The target is an alpha/beta fold hydrolase from an unclassified Psychrobacter: MLTFDNEGIGESLSTELAKCSASLISWGRHDMPAVLDALQDEFPDATYHLIGHSAGGQLIGLMPNYQAIGSVFNVACSSGRIKNMGMPYKLKAMGFMDAFIPFTNLTLGYTPSDKIGMGEPLPRGVARQWREWCNGAGYIKTAFGKSIHTHFYDELSMPALWLGFSDDDIANSENMDDMIRVFKKNARRKAILRP

The starting design is a minibinder of 85 residues: MSFFLIPTVPGKKKKVSVKLNFDVDGYDSDVDDDVDADDADADDNVLDIIVYITDDEDNGVDKVDIILFKGGKKLRRFIMYTPFR

Here is the predicted structure of the unmutated complex.
Amino acid sequence: MLTFDNEGIGESLSTELAKCSASLISWGRHDMPAVLDALQDEFPDATYHLIGHSAGGQLIGLMPNYQAIGSVFNVACSSGRIKNMGMPYKLKAMGFMDAFIPFTNLTLGYTPSDKIGMGEPLPRGVARQWREWCNGAGYIKTAFGKSIHTHFYDELSMPALWLGFSDDDIANSENMDDMIRVFKKNARRKAILRP
Amino acid sequence: MSFFLIPTVPGKKKKVSVKLNFDVDGYDSDVDDDVDADDADADDNVLDIIVYITDDEDNGVDKVDIILFKGGKKLRRFIMYTPFR
């Protein structure tokens, strides 16, 4: 089993984040496939089963080596569409997306989400794409035909299970459905657990 | 934000335990409010996922059996079958 934090998350320092050129697209096209390639070198005859959290489940349709993945289990993976969030949390999300991210990306060169309790700090490119995709429908689908011309979301056919939690303000039922609809072919199940 | 890849070969059982920390979602702001101070959750943000993968000998597919725990309590169990390899 191999785990991987996407470039620009975890151990990165704020100075390194300001210089980091990572994006959500580069995570799905380069970082995630590189981990699978490394495992395939070690276990060339294996079938792979993916457990994704948040971006780890959202971006699998960008992976050119997706065919080695036999099943997917996604936890709290959704489109994060701001329009589908309930009040009052929606106002907080709008302030973060439309004020905090643009301001910090301009002044600091990255988004220090940790300073306001909004998760981990993000590279500028990741935060910009995330803002764009959460303001559209279908998350990454917002970029189809624009910044994304090649993807495999229409090709993935493995079974997938999507898990959410009823108290999740972002990955709610509507936002999970919004993300699931981007995947055209795979067999999917959805479950929401209550506390 | 994380993902985990579990390699399996035909005809072999595999047990894997994965831990997720829900605080790593950079967009999520749920650490601030109120009721999260519920006494029932000793390890409040860790989801423990136990995966058993076994070969379904009759059909050439893997059976993927997923058991979820949070704070030491069993939440739910799911079973998936992969397509033929």

The site is a largely hydrophobic stretch of the target's beta sheet, with its neighbouring helices and loops. The binder's first strand pairs through backbone hydrogen bonds with target Thr47, His49, Ile51 and His53. Its other strands lay side chains across the sheet, reaching target Phe73, Leu161 and Leu163. The structures and all effects on binding come from computation, so they are plausible estimates rather than measurements.

## Design 1: Phe78 to asparagine

With asparagine in place of Phe78, predicted affinity falls. The phenylalanine, on the binder's fifth strand, lies against target Leu161, Leu163 and Ala191, whereas the variant cannot be placed reliably. A small polar amide is probably a poor partner for this hydrocarbon patch.

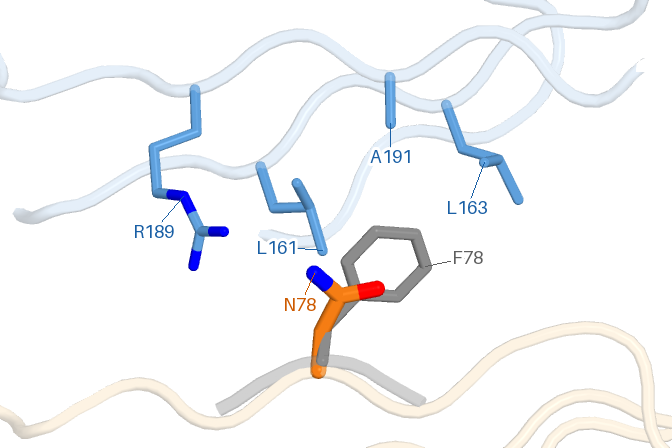
Asparagine (orange) in place of binder Phe78 (gray), with target Leu161, Leu163, Arg189 and Ala191 in blue. These views use one predicted model apiece and draw its polar contacts as dashes; some don't hold up in repeat predictions, and the text doesn't count them.

## Design 2: Ser29 to valine

Valine in place of Ser29 is predicted to be harmful. The serine sits in a binder loop against target Lys92, and with valine the binding mode becomes uncertain. The loop may prefer a polar side chain here, though this modest contact explains little.

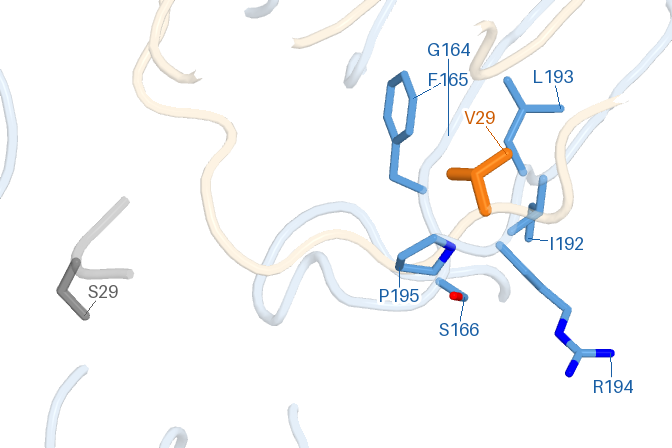
Valine in place of binder Ser29, overlaid on the earlier design's pose, with target residues including Phe165, Leu193 and Pro195.

## Design 3: Val9 to glycine

Glycine in place of Val9 leaves predicted affinity about the same. The valine, just beyond the first strand, touches target Ala46, while glycine makes no lasting contact. That interaction seems dispensable, but removing it gains nothing, and valine stays.

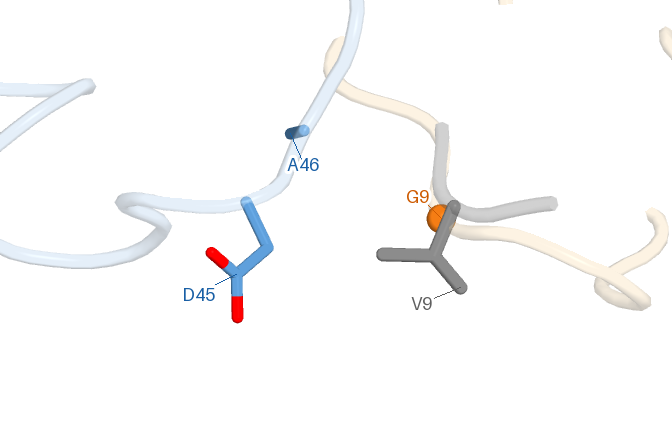
Glycine in place of binder Val9, beside target Asp45 and Ala46.

## Design 4: Ser29 to threonine

Threonine in place of Ser29 is predicted to be harmless. The contact with target Lys92 disappears, and binder Val24 now meets target Phe165. Threonine resembles valine in shape but keeps a hydroxyl, which suggests that polarity matters more here than touching the lysine. The starting sequence remains the best design so far.

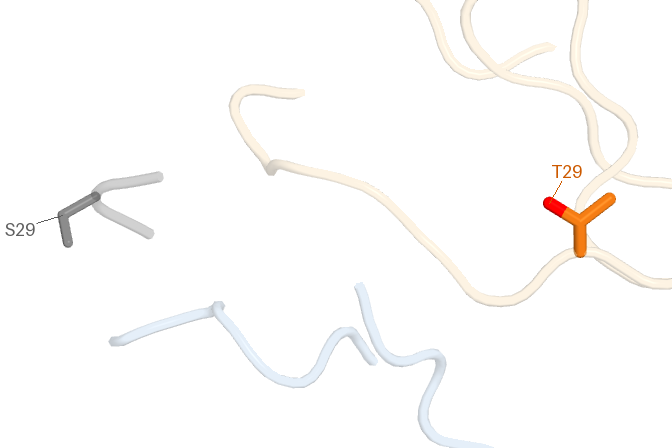
Threonine in place of binder Ser29, with the old binder overlaid on the new pose and no target residue near enough to show.

## Design 5: Met1 to asparagine

Predicted affinity hardly moves with asparagine in place of Met1. Methionine reaches target Trp27 and Ala55, while asparagine keeps only Ala55. Packing against the tryptophan appears to add little, perhaps because chain ends tend to be mobile. The substitution is not kept.

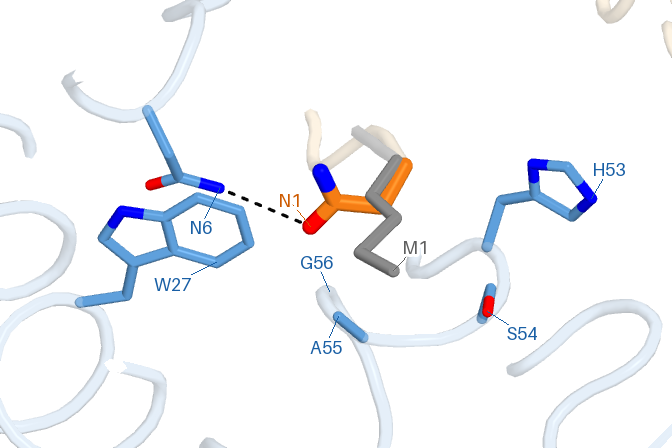
Asparagine in place of binder Met1, among target residues including Trp27, His53 and Ala55.

## Design 6: Leu68 to methionine

Methionine in place of Leu68 lowers predicted affinity. From the fourth strand, leucine rests on target Phe73 and Leu163; the variant yields no dependable model of the complex. Both side chains are hydrophobic, so leucine's compact, branched shape may fit better than a longer, flexible chain.

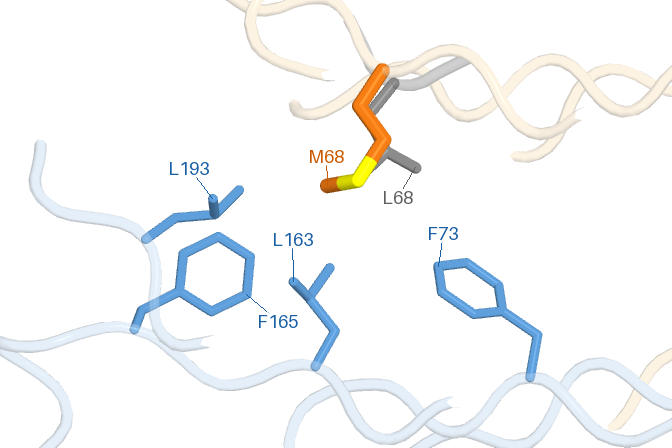
Methionine in place of binder Leu68, with target Phe73, Leu163, Phe165 and Leu193.

## Design 7: Pro7 to glutamine

Glutamine in place of Pro7 is predicted to be harmful. Proline, late in the first strand, nestles against target Phe43 and Tyr48, and without it the binder's placement is in doubt. Its ring suits aromatic faces and restrains the backbone, and glutamine plausibly gives up both advantages.

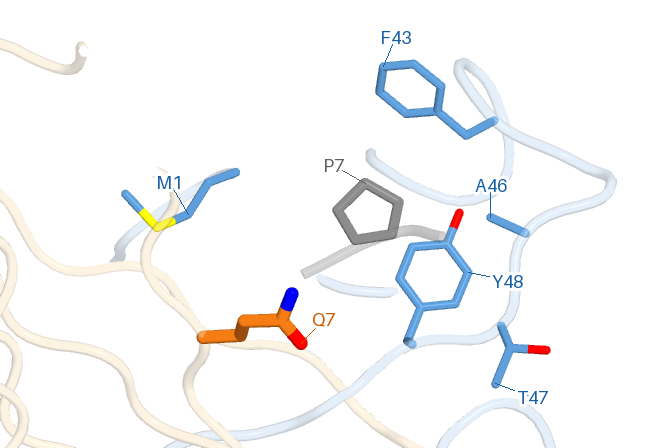
Glutamine in place of binder Pro7, superposed on the earlier design's pose, with target residues including Phe43 and Tyr48.

## Design 8: Val24 to glutamine

With glutamine in place of Val24, predicted affinity rises. This loop valine has no consistent target contact, and glutamine only grazes target Gly117. More changes nearby: binder Asp25 forms a salt bridge with target Lys92 and leans on target Met118, while binder Tyr27 meets target His53. Elsewhere, binder Leu5 loses target Val35.

The benefit may be indirect, with a polar residue letting the loop settle differently. This becomes the best design so far, and Gln24 is carried forward.

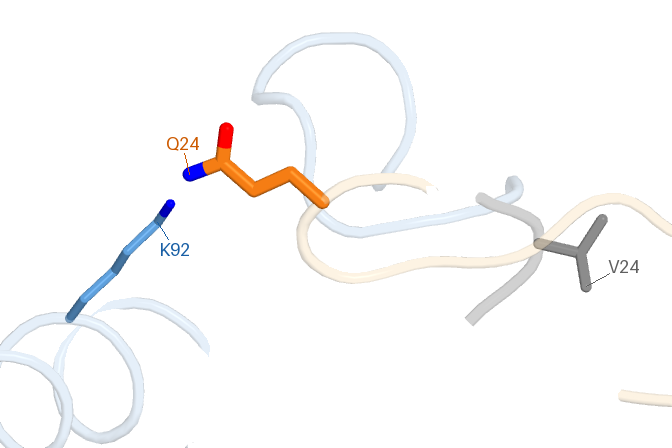
Glutamine in place of binder Val24, with target Lys92 and the old binder superposed on the new pose.

## Design 9: Leu47 to methionine

Methionine in place of Leu47 makes predicted affinity fall. Leucine, on the third strand, contacts target Phe165; methionine keeps that contact and adds target Val75. Binder Leu5 and Val16 regain target Val35 and Met1, respectively, and binder Asp28 moves clear of the like-charged target Glu120. However, binder Asp25 loses target Lys92 and Met118. These mixed changes offer no clear cause, and leucine stays.

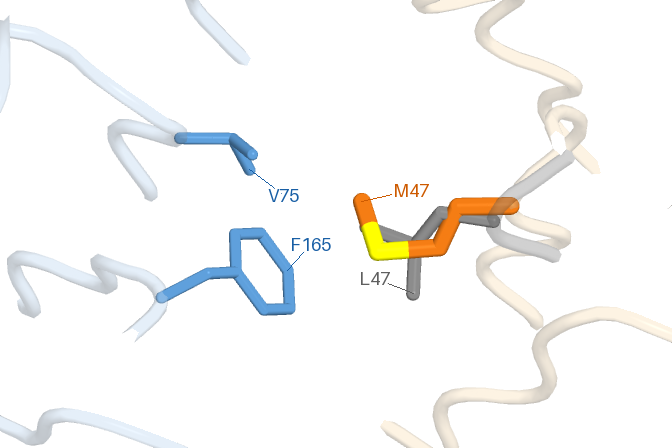
Methionine in place of binder Leu47, next to target Val75 and Phe165.

## Design 10: Pro7 to leucine

With leucine in place of Pro7, predicted affinity falls steeply. Proline's fit against target Phe43 and Tyr48 gives way to a complex with no trustworthy arrangement. Since a polar and a hydrophobic replacement both fare worse, the position probably depends on proline's shape or backbone restraint.

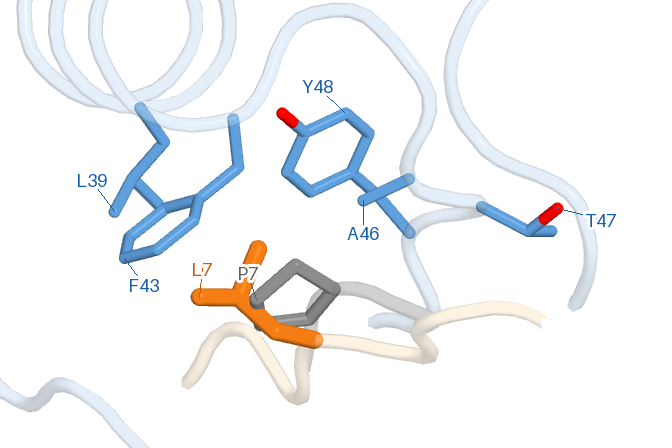
Leucine in place of binder Pro7, with target residues including Leu39, Phe43 and Tyr48.

## Design 11: Ile79 to proline

Proline in place of Ile79 is predicted to be harmful. The backbone at this fifth-strand position hydrogen bonds to target Arg189 both before and after. Binder Met80 gains target Pro159, but binder Asp25 loses its salt bridge and binder Tyr27 leaves target His53. Proline lacks an amide hydrogen and may strain this strand. Isoleucine is retained.

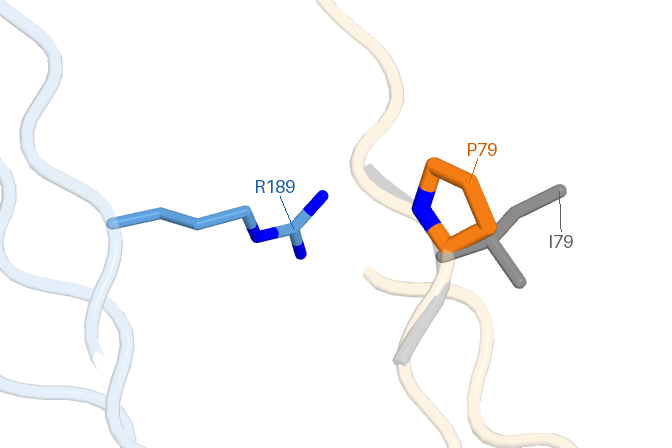
Proline in place of binder Ile79, near target Arg189.

## Design 12: Arg85 to lysine

Lysine in place of Arg85 has little effect on predicted affinity. In the best design so far, the terminal arginine has no persistent partner. Lysine hydrogen bonds to the backbone of target Pro44, touches target Ala46 and bonds through its own backbone to target Thr47. Binder Val16 and Met80 also pick up target Met1 and Pro159, respectively.

Meanwhile, binder Asp25 parts from target Lys92 and Met118, and binder Tyr27 from target His53. Either gains and losses cancel or these contacts count for little. Arginine stays.

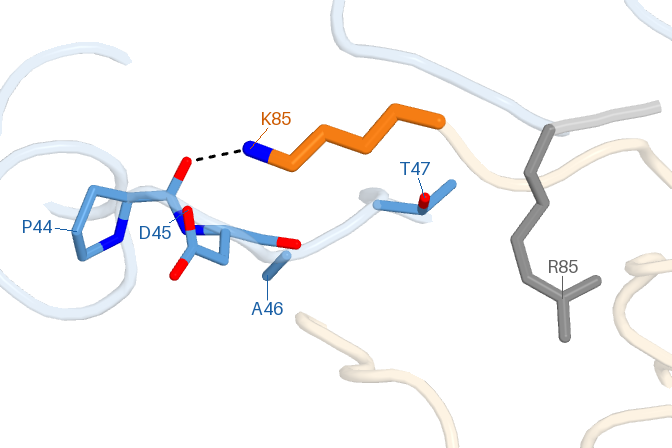
Lysine in place of binder Arg85, alongside target Pro44, Asp45, Ala46 and Thr47.

## Design 13: Ile66 to tyrosine

Tyrosine in place of Ile66 is predicted to be helpful. Isoleucine, on the fourth strand, reaches only target Phe73, whereas tyrosine spans target Ile51 and Phe73. The broad ring probably covers this hydrophobic surface more fully. Binder Asp62, Met80 and Thr82 gain packing against target His49, Pro159 and Ser71, respectively.

Binder Ile6 gives up target Ile51, and binder Asp25 again loses target Lys92 and Met118, so the salt bridge appears inessential. Tyr66 joins Gln24 in the best design so far.

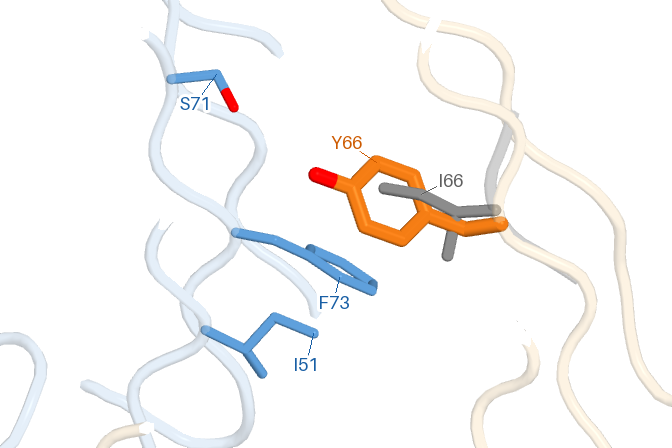
Tyrosine in place of binder Ile66, with target Ile51, Ser71 and Phe73.

## Design 14: Asp62 to tyrosine

With tyrosine in place of Asp62, predicted affinity rises. The aspartate, also on the fourth strand, touches target His49 and hydrogen bonds to it. Tyrosine forgoes that bond but lies against both target Thr47 and His49, while binder Met80 adds target Ala160. Wider packing, perhaps with relief from partly burying a charge, seems to outweigh the hydrogen bond. Tyr62 is carried forward.

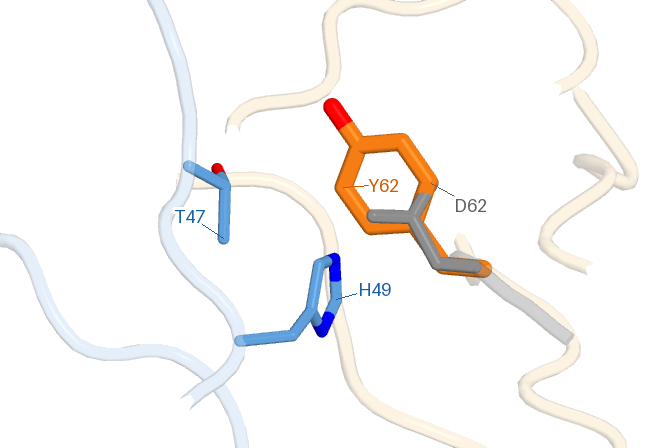
Tyrosine in place of binder Asp62, beside target Thr47 and His49.

## Design 15: Ile79 to threonine

Threonine in place of Ile79 is predicted to be harmless. The backbone bond to target Arg189 persists. The backbones of binder Asp25 and Tyr27 gain hydrogen bonds to target Asp167 and Arg194, respectively, and binder Phe78 reaches target Phe73, all without net benefit. Unlike proline, threonine and isoleucine both favor strands, which may be what this position requires. The substitution is not adopted.

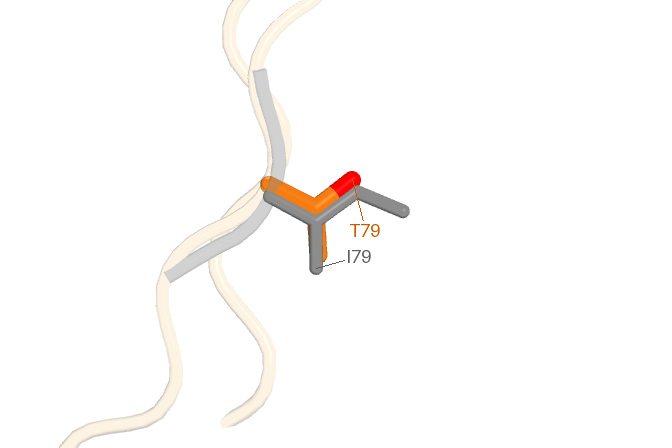
Threonine in place of binder Ile79, with no target residue close enough to appear.

## What the target wants

The best design overall carries Gln24, Tyr62 and Tyr66: MSFFLIPTVPGKKKKVSVKLNFDQDGYDSDVDDDVDADDADADDNVLDIIVYITDDEDNGVYKVDYILFKGGKKLRRFIMYTPFR

Its predicted affinity is far above that of the starting design, and its interface is modelled with confidence.

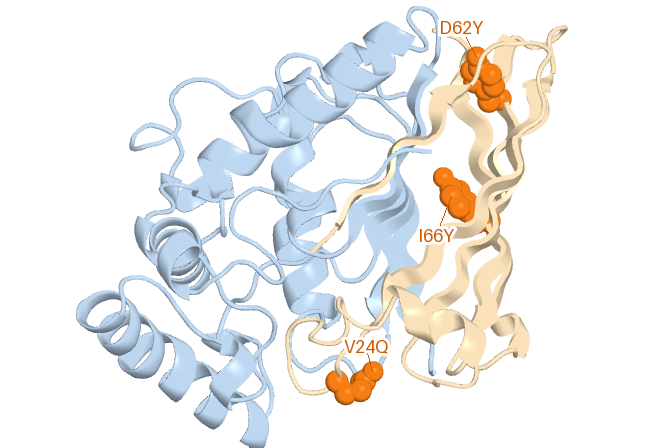
The final complex, with the target pale blue, the binder pale orange and binder Gln24, Tyr62 and Tyr66 as orange spheres.

The predictions favor a binder that pairs its first strand with target Thr47 to His53 and covers the adjoining sheet with well-fitted hydrophobic side chains. Binder Pro7 suits target Phe43 and Tyr48, branched Leu68 suits target Phe73, Leu47 suits target Phe165, and aromatic Phe78 suits target Leu161, Leu163 and Ala191. Tyrosines at binder positions 62 and 66 extend the cover over target Thr47, His49 and Ile51. In the binder's loop, polar residues are favored over valine at positions 24 and 29, while positions 1, 9 and 85 tolerate the substitutions tried.

The predictions argue against replacing binder Pro7, putting proline at position 79, swapping Phe78 for a small polar residue, or exchanging Leu47 or Leu68 for methionine. They favor aromatic packing on the target's sheet over extra hydrogen bonds at its margins.